Mutations in a nanobody modelled against a Pristionchus CUB domain-containing protein

The target was a CUB domain-containing protein from Pristionchus: MICRKLGANLASIHNFPENSFIRSLAVSKGAVNGVFLGATLSGKGNDFTWIDGTDWDYTNFFPGFPKAGFGGCVAMDTTTSAGQWMNIDCSTPLPVACVRDERVIVEPNATCNRDTWKEGQIITSPGFPFSASMTCDFFLKVDPGNTVEVEIILLEANTCCDYLLIYDGYLGGKVIANLTGDVNNEKYTTTTSNIMRVTWDPNGGVNVPGLMMTFRGV

The starting nanobody, numbered sequentially along its chain, was: QVQLQESGGGLVQPGGSLRLSCAASGSISKFTFMGWYRQDPGKGRELVALIFRGGLTNYAGSVKGRFTISRDNAKNTVYLEMSSLKPEDTAVYYCNALKEIRIHEYEEFWGQGTQVTVSS

Structure prediction before any mutation:
């Protein structure tokens, strides 16, 4: 109801990249504990449906959830990058996730070494979030005269051995950042170039989700 | 390894109050959630209350308005304040915690339980 007054719909979620995107958006808007999703109880017990009528084809509940008798609304936990869900009392004081634009997240199988990404596109490492064995370069290009700002929406990497390098420029550029471990909603900007190179190097990538990012010209 | 130790159980009259404590042997600040379950003899454990890392709480309908869960990260302790106790609240109460170790991977911890008896 409130989302329709804003020209939007309550969020439905159909894969983990969408889950991560909604979490990141909610956090950026101040949802520091949780956010309601566009799901409702469709009957007794634990049967939920998306209010927007899309198929109930993906869930990301905490272990043991949904729990009968614990509420007819679904909230996403925004305090961790997993963004897992719980059913909860609908009167709980949480913000709602409204989605005005649908983004098609293209899962890139073997889409490395490209410079054809568009500003605002959501970009993931190959095999996200389950496989991370493939080294990949991403070339983020914006209009000449602008610099590139990347937002690392999610990085989950092994601190011993996996890293994400961010360079100012296409080749031979200065290293802006060398990242590992857990990174959420951090931004980096080139200082001189309209091209940023992001190198994902998962040197032992068993059980690491990898990378999700977006970018824009500034 | 984190260990959870409950205290504060006992015998109380109907309408009375109790405060359960769950002390952890290590930091609780990174646990995804902690909570209280209870169990009658011969039945499965029933979730009573949860508190999430950021302070969000959730309650079973049967205790809402009477029980309050809270956490003190500095003392590594979770509390269950129980008021207006009824005979049906009689159970063994267990502290439970869930810690995320990787995306979609969790380590679960349980206490040994503390008996609450509500009887005249």
């Amino acid at each position: 109801m409130i989302c329709r007054k804003l020209g939007a719909n309550l969020a439905s979620i159909h894969n983990f990249p969408e889950n991560s995107f909604i979490r990141s958006l909610a956090v950026s808007k101040g949802a520091v504990n949780g956010v309601f999703l566009g799901a409702t109880l469709s009957g007794k017990g634990n049967d939920f449906t998306w209010i927007d009528g899309t198929d109930w084809d993906y869930t990301n509940f905490f272990p043991g959830f949904p729990k009968a008798g614990f509420g007819g609304c679904v909230a996403m936990d925004t305090t961790t990058s997993a963004g897992q869900w719980m059913n909860i009392d609908c009167s709980t004081p949480l913000p709602v996730a409204c989605v005005r634009d649908e983004r098609v997240i293209v899962e890139p199988n073997a889409t490395c070494n490209r410079d054809t990404w568009k500003e605002g596109q959501i970009i993931t490492s190959p095999g996200f979030p389950f496989s991370a064995s493939m080294t990949c370069d991403f070339f983020l290009k914006v209009d000449p005269g602008n610099t590139v700002e990347v937002e690392i929406i999610l990085l989950e990497a092994n601190t011993c051995c996996d890293y994400l390098l961010i360079y100012d420029g296409y080749l031979g550029g200065k290293v802006i950042a060398n990242l590992t471990g857990d990174v959420n909603n951090e931004k980096y900007t080139t200082t001189t170039s309209n091209i940023m190179r992001v190198t994902w190097d998962p040197n032992g990538g068993v059980n690491v989700p990898g990378l999700m990012m977006t970018f824009r010209g500034v | 390894q984190v260990q959870l130790q409950e205290s504060g159980g006992g015998l109380v009259q109907p309408g009375g109050s109790l405060r359960l404590s769950c002390a952890a042997s290590g930091s609780i600040s990174k646990f995804t959630f902690m909570g209280w379950y209870r169990q009658d003899p011969g039945k499965g454990r029933e979730l009573v209350a949860l508190i999430f890392r950021g302070g969000l709480t959730n309650y079973a309908g049967s205790v809402k308005g009477r029980f309050t869960i809270s956490r003190d990260n500095a003392k590594n302790t979770v509390y269950l304040e129980m008021s207006s106790l009824k005979p049906e609240d009689t159970a063994v109460y267990y502290c439970n915690a869930l810690k995320e170790i990787r995306i979609h991977e969790y380590e679960e911890f349980w206490g040994q339980g503390t008996q609450v008896t509500v009887s005249s």

All structures and binding outcomes described here were computed, and none was measured.

Design 1 introduced p.Tyr59Ser into CDR2 of the starting nanobody, and the predicted result was a neutral change. Tyr59 had only grazed target Phe70, which suggested that its ring contributed little. The serine variant could not be placed reliably on the target, so its contacts remained uncertain, and the starting sequence was kept.

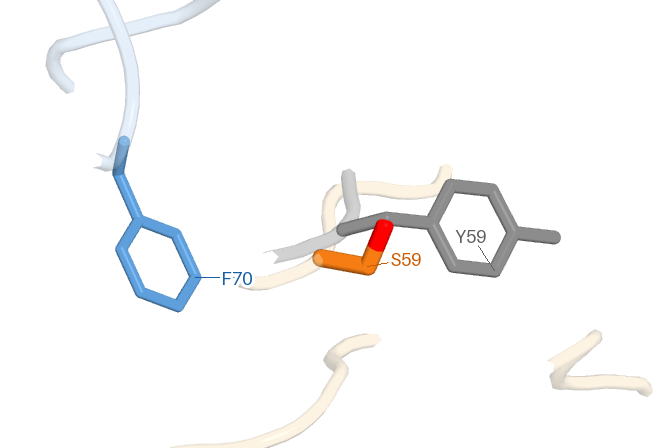
The site of p.Tyr59Ser near target Phe70, with the old side chain gray, the new one orange and target residues blue. Throughout, dashed lines are the polar contacts of just the one model drawn; the text goes by what most predictions agree on, which may be fewer bonds.

Design 2 combined p.Phe52Tyr and p.Asn58Ala in CDR2 with p.Glu100Trp in CDR3. Computationally, it bound less well than the starting nanobody. Phe52 had packed against target Phe62 and Met86, Asn58 had lain against target Phe70 and Ile88 while hydrogen bonding to the Asn87 backbone, and Glu100 had hydrogen bonded to target Thr80. Alanine cannot make that side-chain bond, and the other mutations added bulk, but no dependable pose emerged and no single cause could be assigned.

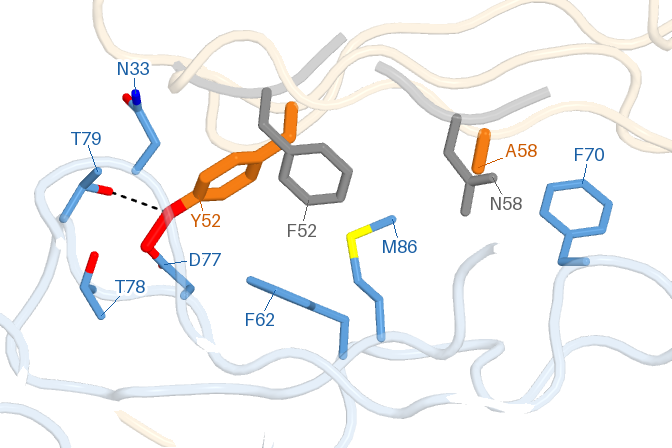
The p.Phe52Tyr and p.Asn58Ala sites with target residues including Phe62, Phe70 and Met86.

Design 3 carried p.Gly54Phe and p.Leu56Pro in CDR2 and p.Glu100His in CDR3, and was predicted to hold the target less firmly. Gly54 had sat at the edge of target Asn33 and Thr79, Leu56 had rested on target Ile88 and Leu94, and Glu100 had bonded to target Thr80. Replacing a glycine and introducing a proline both restrict a loop, which may have distorted CDR2. The binding geometry was unresolved, and the three effects could not be separated.

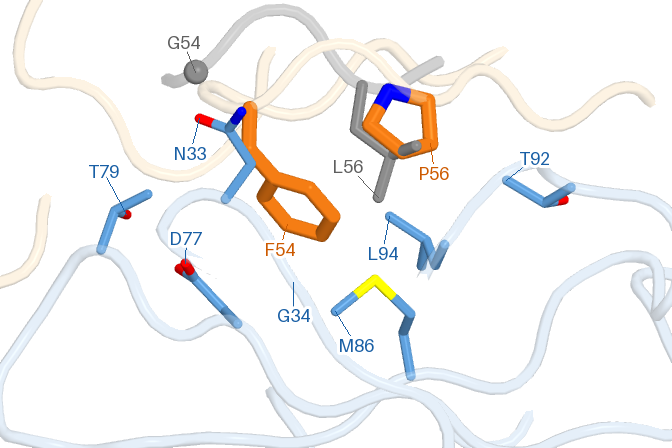
The p.Gly54Phe and p.Leu56Pro sites with target residues including Asn33, Thr79 and Leu94.

Upon p.Tyr106Lys in CDR3, in design 4, the complex was predicted to form less readily. Tyr106 had packed against target Phe62, Pro63 and Gln84 and had also hydrogen bonded to Gln84. The variant gave no trustworthy pose, but a flexible, charged lysine was probably a poor substitute for a flat ring on this partly nonpolar surface.

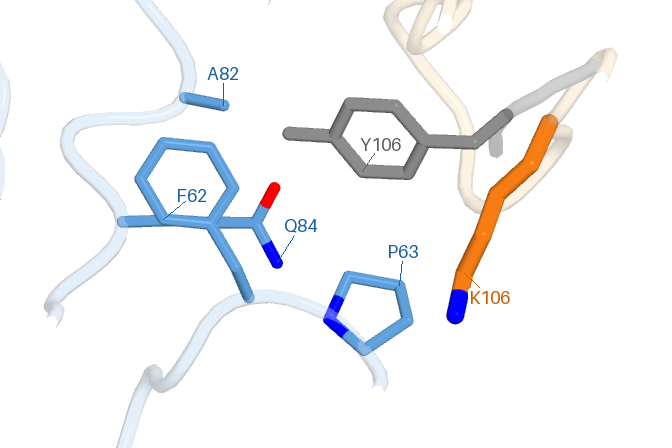
The p.Tyr106Lys variant laid onto the earlier design's pose, with target Phe62, Pro63, Ala82 and Gln84.

Once p.Leu98Ile was introduced into CDR3, in design 5, the nanobody became a weaker binder in the model. Leu98 had rested on target Pro63, and the new contacts could not be established. Isoleucine is similarly hydrophobic but branches nearer the backbone, so the result suggested that side-chain shape mattered here.

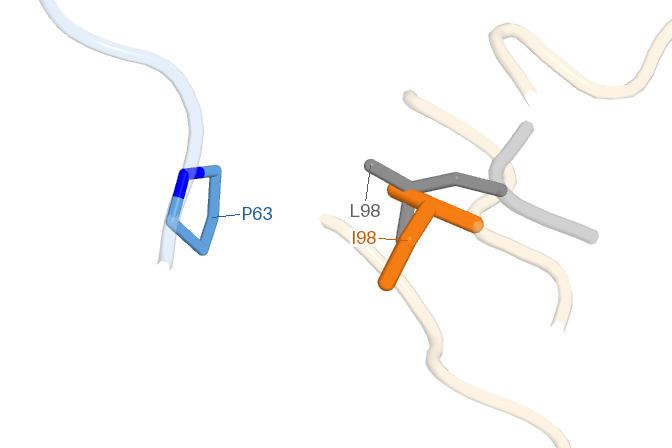
The p.Leu98Ile site beside target Pro63.

Given p.Ile103Val in CDR3, the model expected diminished binding for design 6. Ile103 had packed against target Phe16 and Pro209. Valine is one carbon shorter and may have covered this patch less fully without offering a polar group in return, although no reliable complex was available to confirm this. The starting sequence remained the best design so far.

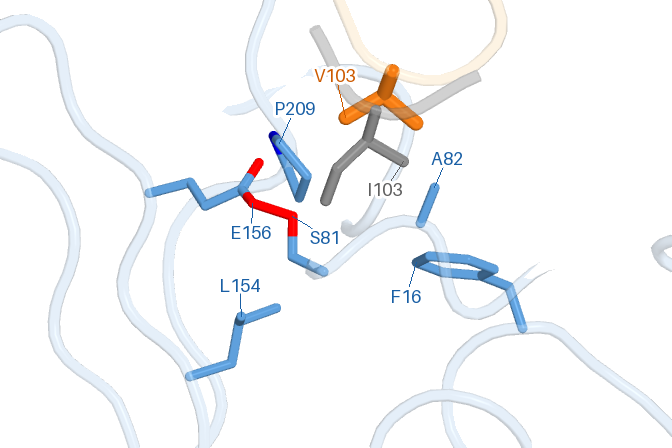
The p.Ile103Val site with target residues including Phe16, Glu156 and Pro209.

Design 7 introduced p.Thr32Ala into CDR1, and the predicted result was an improvement. Alanine packed against target Phe62 as threonine had, and binder Arg53 gained a contact with target Thr80. A methyl group apparently sufficed beside the aromatic ring, and the smaller residue may have let the neighboring loop settle closer. This became the best design so far, and the following designs were built on it.

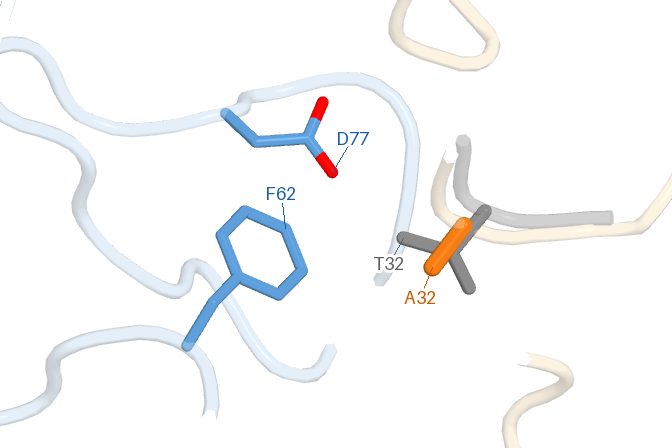
The p.Thr32Ala site with target Phe62 and Asp77.

Computationally, design 8, carrying p.His104Asn in CDR3, compared unfavorably with the best design so far. His104 had packed against target Phe16 and hydrogen bonded to target Asn60, whereas asparagine only brushed target Asn60 and Gln84. The imidazole ring seemed to supply both a packing face and the reach for a hydrogen bond, and the shorter amide reproduced neither.

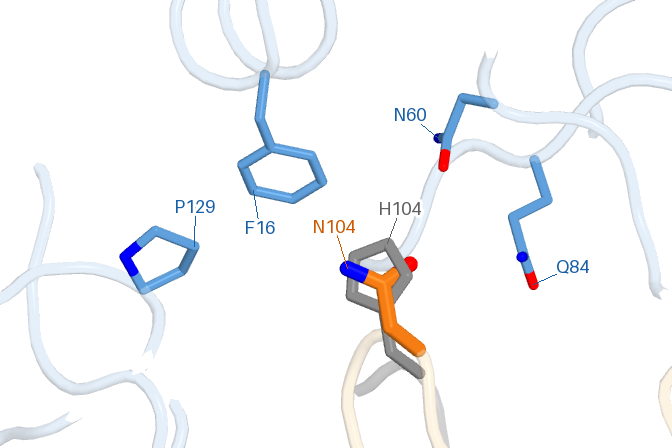
The p.His104Asn site with target Phe16, Asn60, Gln84 and Pro129.

With p.Ile103Thr in CDR3, design 9 was predicted to hold the target about as firmly. Ile103 had contacted target Phe16, Ala82 and Pro209, while threonine kept Pro209 and hydrogen bonded to target Glu156. Elsewhere, binder Leu50 gained a contact with target Phe70, binder Ala60 lost one, and binder Asn58 lost its bond to the target Asn87 backbone. The new polar contact may have offset the lost packing, an option unavailable to the similarly sized valine side chain. The mutation was not retained.

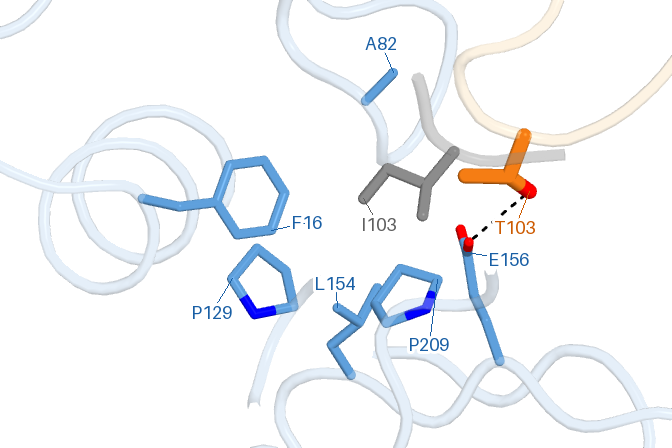
The p.Ile103Thr site with target residues including Phe16, Glu156 and Pro209.

Design 10 combined p.Gly54Asn in CDR2 with p.Glu100Ile and p.Ile103Val in CDR3, and its complex was predicted to form less readily. Asn54 packed against target Asn33 and bonded to its backbone, where glycine had made little contact. Ile100 rested on target Ala82, which glutamate had only skimmed. Val103 kept target Phe16 and Pro209, lost Ala82, and gained packing and a backbone hydrogen bond with Glu156. Binder Leu56 shifted from target Met86 to Ile88 and Thr92. These contacts did not explain the decline. Val103 had been unfavorable alone, but its share here was unknown.

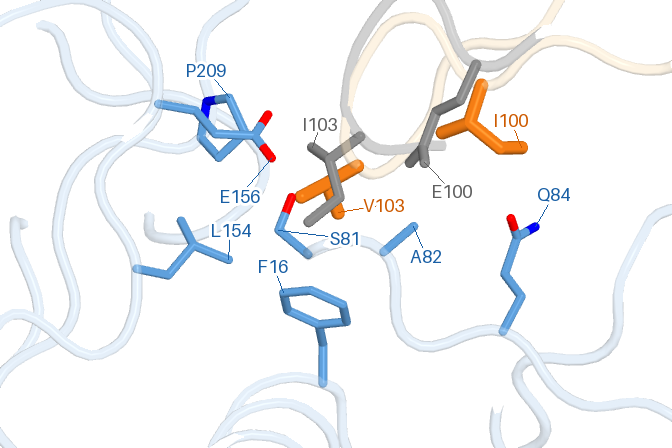
The p.Ile103Val and p.Glu100Ile sites with target residues including Phe16, Ala82, Glu156 and Pro209.

Once p.Leu98Ser was introduced into CDR3, in design 11, the nanobody became a much weaker binder by prediction. No credible pose was obtained, but a small, polar serine would be unlikely to replace the packing of leucine on target Pro63. Together with the milder loss for isoleucine, this suggested that the position needed both nonpolar bulk and the shape of leucine.

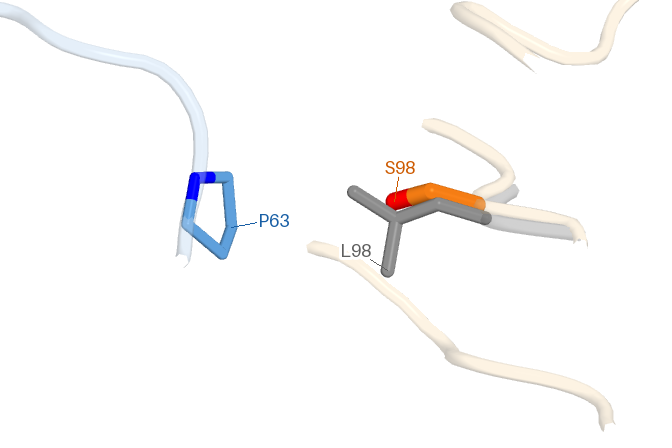
The p.Leu98Ser site beside target Pro63.

Given p.Leu50Phe in CDR2, the model expected diminished binding for design 12. Phenylalanine kept the contact that leucine had made with target Phe65 and also reached target Phe70. However, binder Phe33 and Leu98 lost their packing on target Phe62 and Pro63, respectively, and binder Asn58 lost its bond to the target Asn87 backbone. The larger ring may have gained its local contact by pushing other parts of the interface apart.

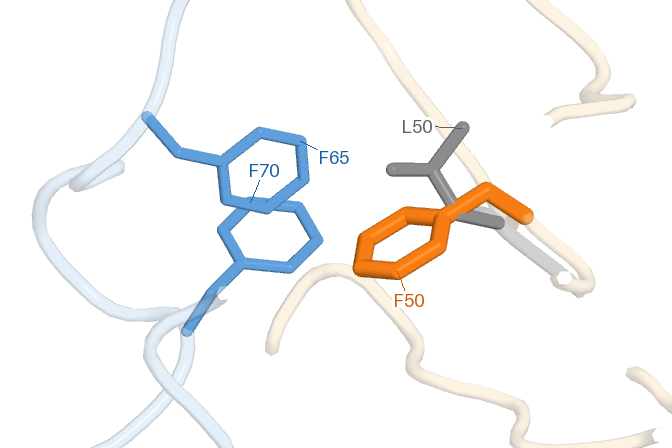
The p.Leu50Phe site with target Phe65 and Phe70.

Design 13 introduced p.Ile101Leu into CDR3, and the predicted effect was neutral. Neither residue touched the target consistently, which probably explained why this exchange was tolerated when the reverse exchange at binder position 98 was not. It was not carried forward.

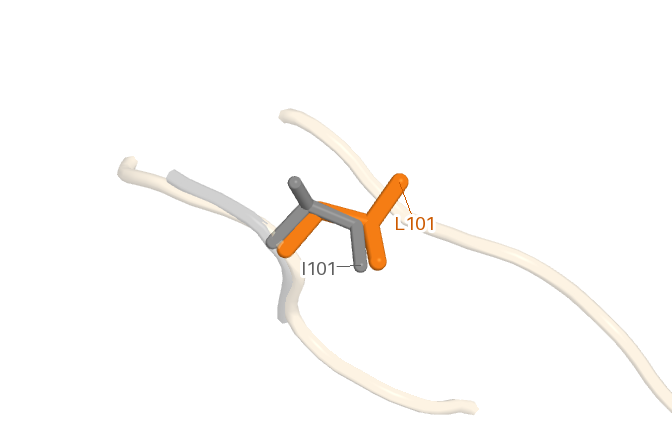
The p.Ile101Leu site, with no target residue close enough to be drawn.

Computationally, design 14, carrying p.Phe33Leu in CDR1, bound comparably to the best design so far. Phe33 had packed against target Phe62 and Phe65, whereas leucine made only marginal contact with Phe65. The aromatic packing from this position therefore appeared dispensable, although the mutation brought no gain and was not kept.

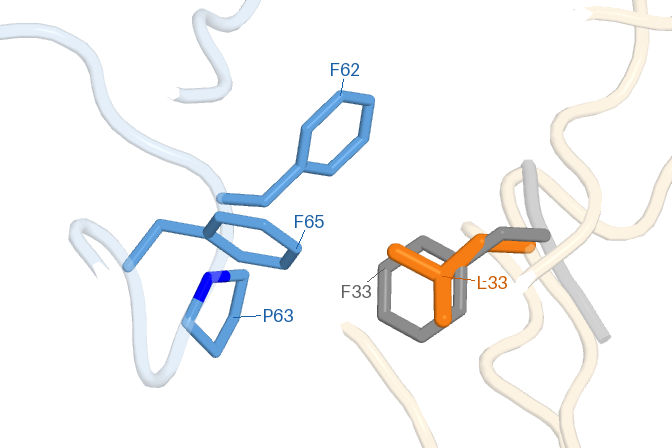
The p.Phe33Leu site with target Phe62, Pro63 and Phe65.

With p.Phe52His and p.Arg53Ile in CDR2 and p.Arg102Gly in CDR3, design 15 was predicted to hold the target far less firmly. Phe52 had packed among target Phe62, Phe65 and Met86, Arg53 had lain against target Thr80, and Arg102 had hydrogen bonded to the target Asn207 backbone. The variant could not be positioned with confidence. A more polar ring in a hydrophobic patch and the removal of two long, charged side chains were all plausible causes, and none was tested alone.

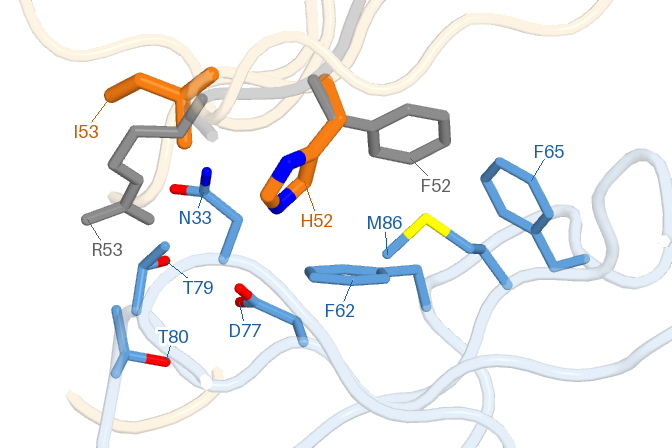
The p.Phe52His and p.Arg53Ile sites with target residues including Phe62, Phe65, Thr80 and Met86.

Upon p.Asn58Ile in CDR2, in design 16, the complex was predicted to form much more readily. Asn58 had packed against target Phe70 and Ile88 and hydrogen bonded to the backbones of Phe70 and Asn87. Isoleucine gave up those bonds, kept the packing and extended it to target Phe65, while binder Arg53 gained a contact with target Thr79. In this background, fuller coverage of the hydrophobic cluster apparently outweighed the polar contacts. Carrying Ala32 and Ile58, this became the best design so far.

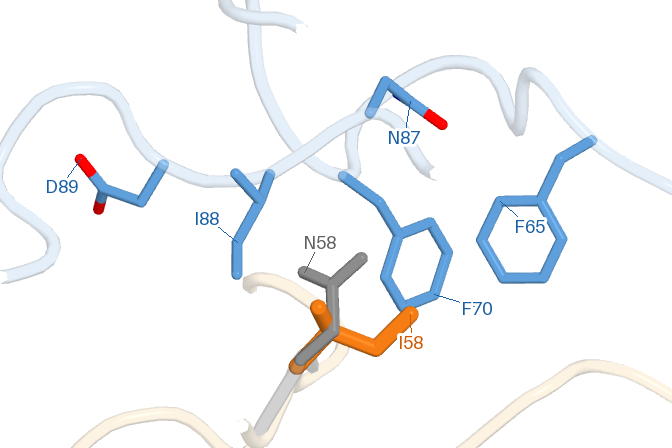
The p.Asn58Ile site with target residues including Phe65, Phe70, Asn87 and Ile88.

Design 17 added p.Phe33Arg in CDR1 and p.Phe52Leu in CDR2, and reversed the preceding mutation with p.Ile58Asn. Once these were introduced, the nanobody became a tighter binder in the model. Arg33 exchanged packing on target Phe62 for a hydrogen bond to the target Pro63 backbone. Leu52 kept target Phe62 and Met86, lost Phe65 and reached Asp77. Asn58 also lost target Phe65, but kept Phe70 and Ile88, added Met86 and restored the bond to the Asn87 backbone.

The surrounding interface shifted as well. Binder Leu47 and Leu50 gained packing on target Phe65 and Met86, respectively, and binder Gly61 formed a backbone-to-backbone hydrogen bond with target Gly69. Binder Ala32 and Arg53 lost their respective contacts with target Phe62 and Thr79, and binder Tyr37 lost a hydrogen bond to target Lys67. The gain could not be assigned to one mutation from this comparison, nor did it show that asparagine was preferable to isoleucine at position 58. All three were carried into the new best design so far.

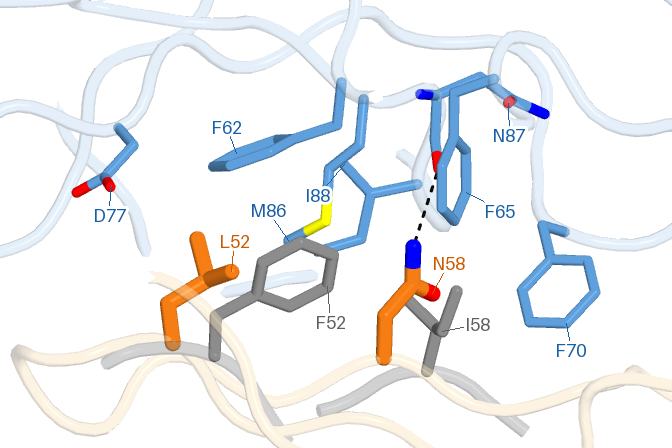
The p.Ile58Asn and p.Phe52Leu sites with target residues including Phe62, Phe70, Met86 and Ile88.

Given p.Leu52Phe in CDR2, the model expected diminished binding for design 18. Phenylalanine kept target Phe62 and Met86 but lost Asp77. Binder Arg53 regained target Thr79, but binder Leu50 and Asn58 both lost target Met86, and binder Leu47 lost target Lys67. This single reversal showed that leucine was favored in this background, possibly because its smaller side chain let its neighbors close around target Met86.

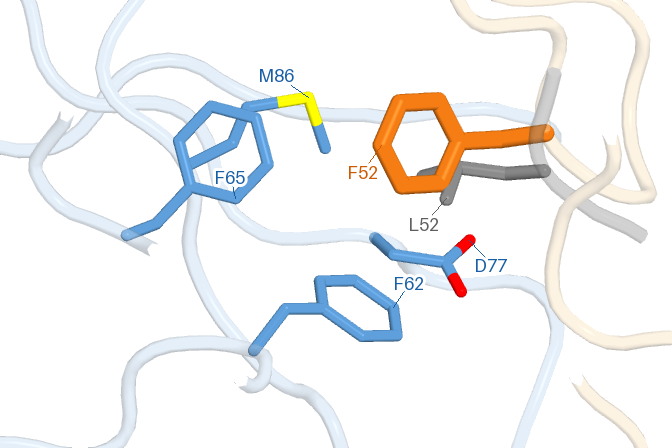
The p.Leu52Phe site with target Phe62, Phe65, Asp77 and Met86.

Design 17 was the best overall, with a confidently modelled interface and much better predicted binding than the starting nanobody. It differed from the start by p.Thr32Ala, p.Phe33Arg and p.Phe52Leu.

Its sequence was: QVQLQESGGGLVQPGGSLRLSCAASGSISKFARMGWYRQDPGKGRELVALILRGGLTNYAGSVKGRFTISRDNAKNTVYLEMSSLKPEDTAVYYCNALKEIRIHEYEEFWGQGTQVTVSS

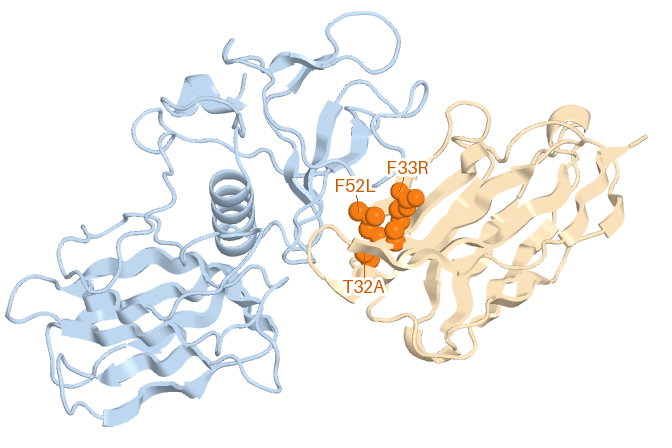
The whole final complex, with the target pale blue, the binder pale orange and the side chains that differ from the start as orange spheres.

Overall, the predictions favored medium-sized aliphatic side chains against the hydrophobic surface formed by target Phe62, Phe65, Phe70, Met86, Ile88 and Leu94. Binder Leu47, Leu50, Leu52 and Leu56 covered this surface, and leucine outperformed phenylalanine at positions 50 and 52. Binder position 58 accommodated either isoleucine, for packing, or asparagine, for bonding to the target backbone, although isoleucine was never tried alongside Arg33 and Leu52. Alanine was preferred to threonine at position 32. Polar contacts accompanied this packing, with binder Arg33 and Arg102 bonding to the target backbone at Pro63 and Asn207, and binder Lys64 forming a salt bridge with target Asp89.

In binder CDR3, the predictions favored Leu98 on target Pro63, His104 between target Phe16 and Asn60, and Tyr106 against target Phe62, Pro63 and Gln84. Position 103, near target Pro209, accepted isoleucine or a threonine able to bond to target Glu156. The predictions argued against shortening that residue to valine, reshaping or shrinking Leu98, removing the rings at positions 104 and 106, and crowding the CDR2 leucine positions with phenylalanine.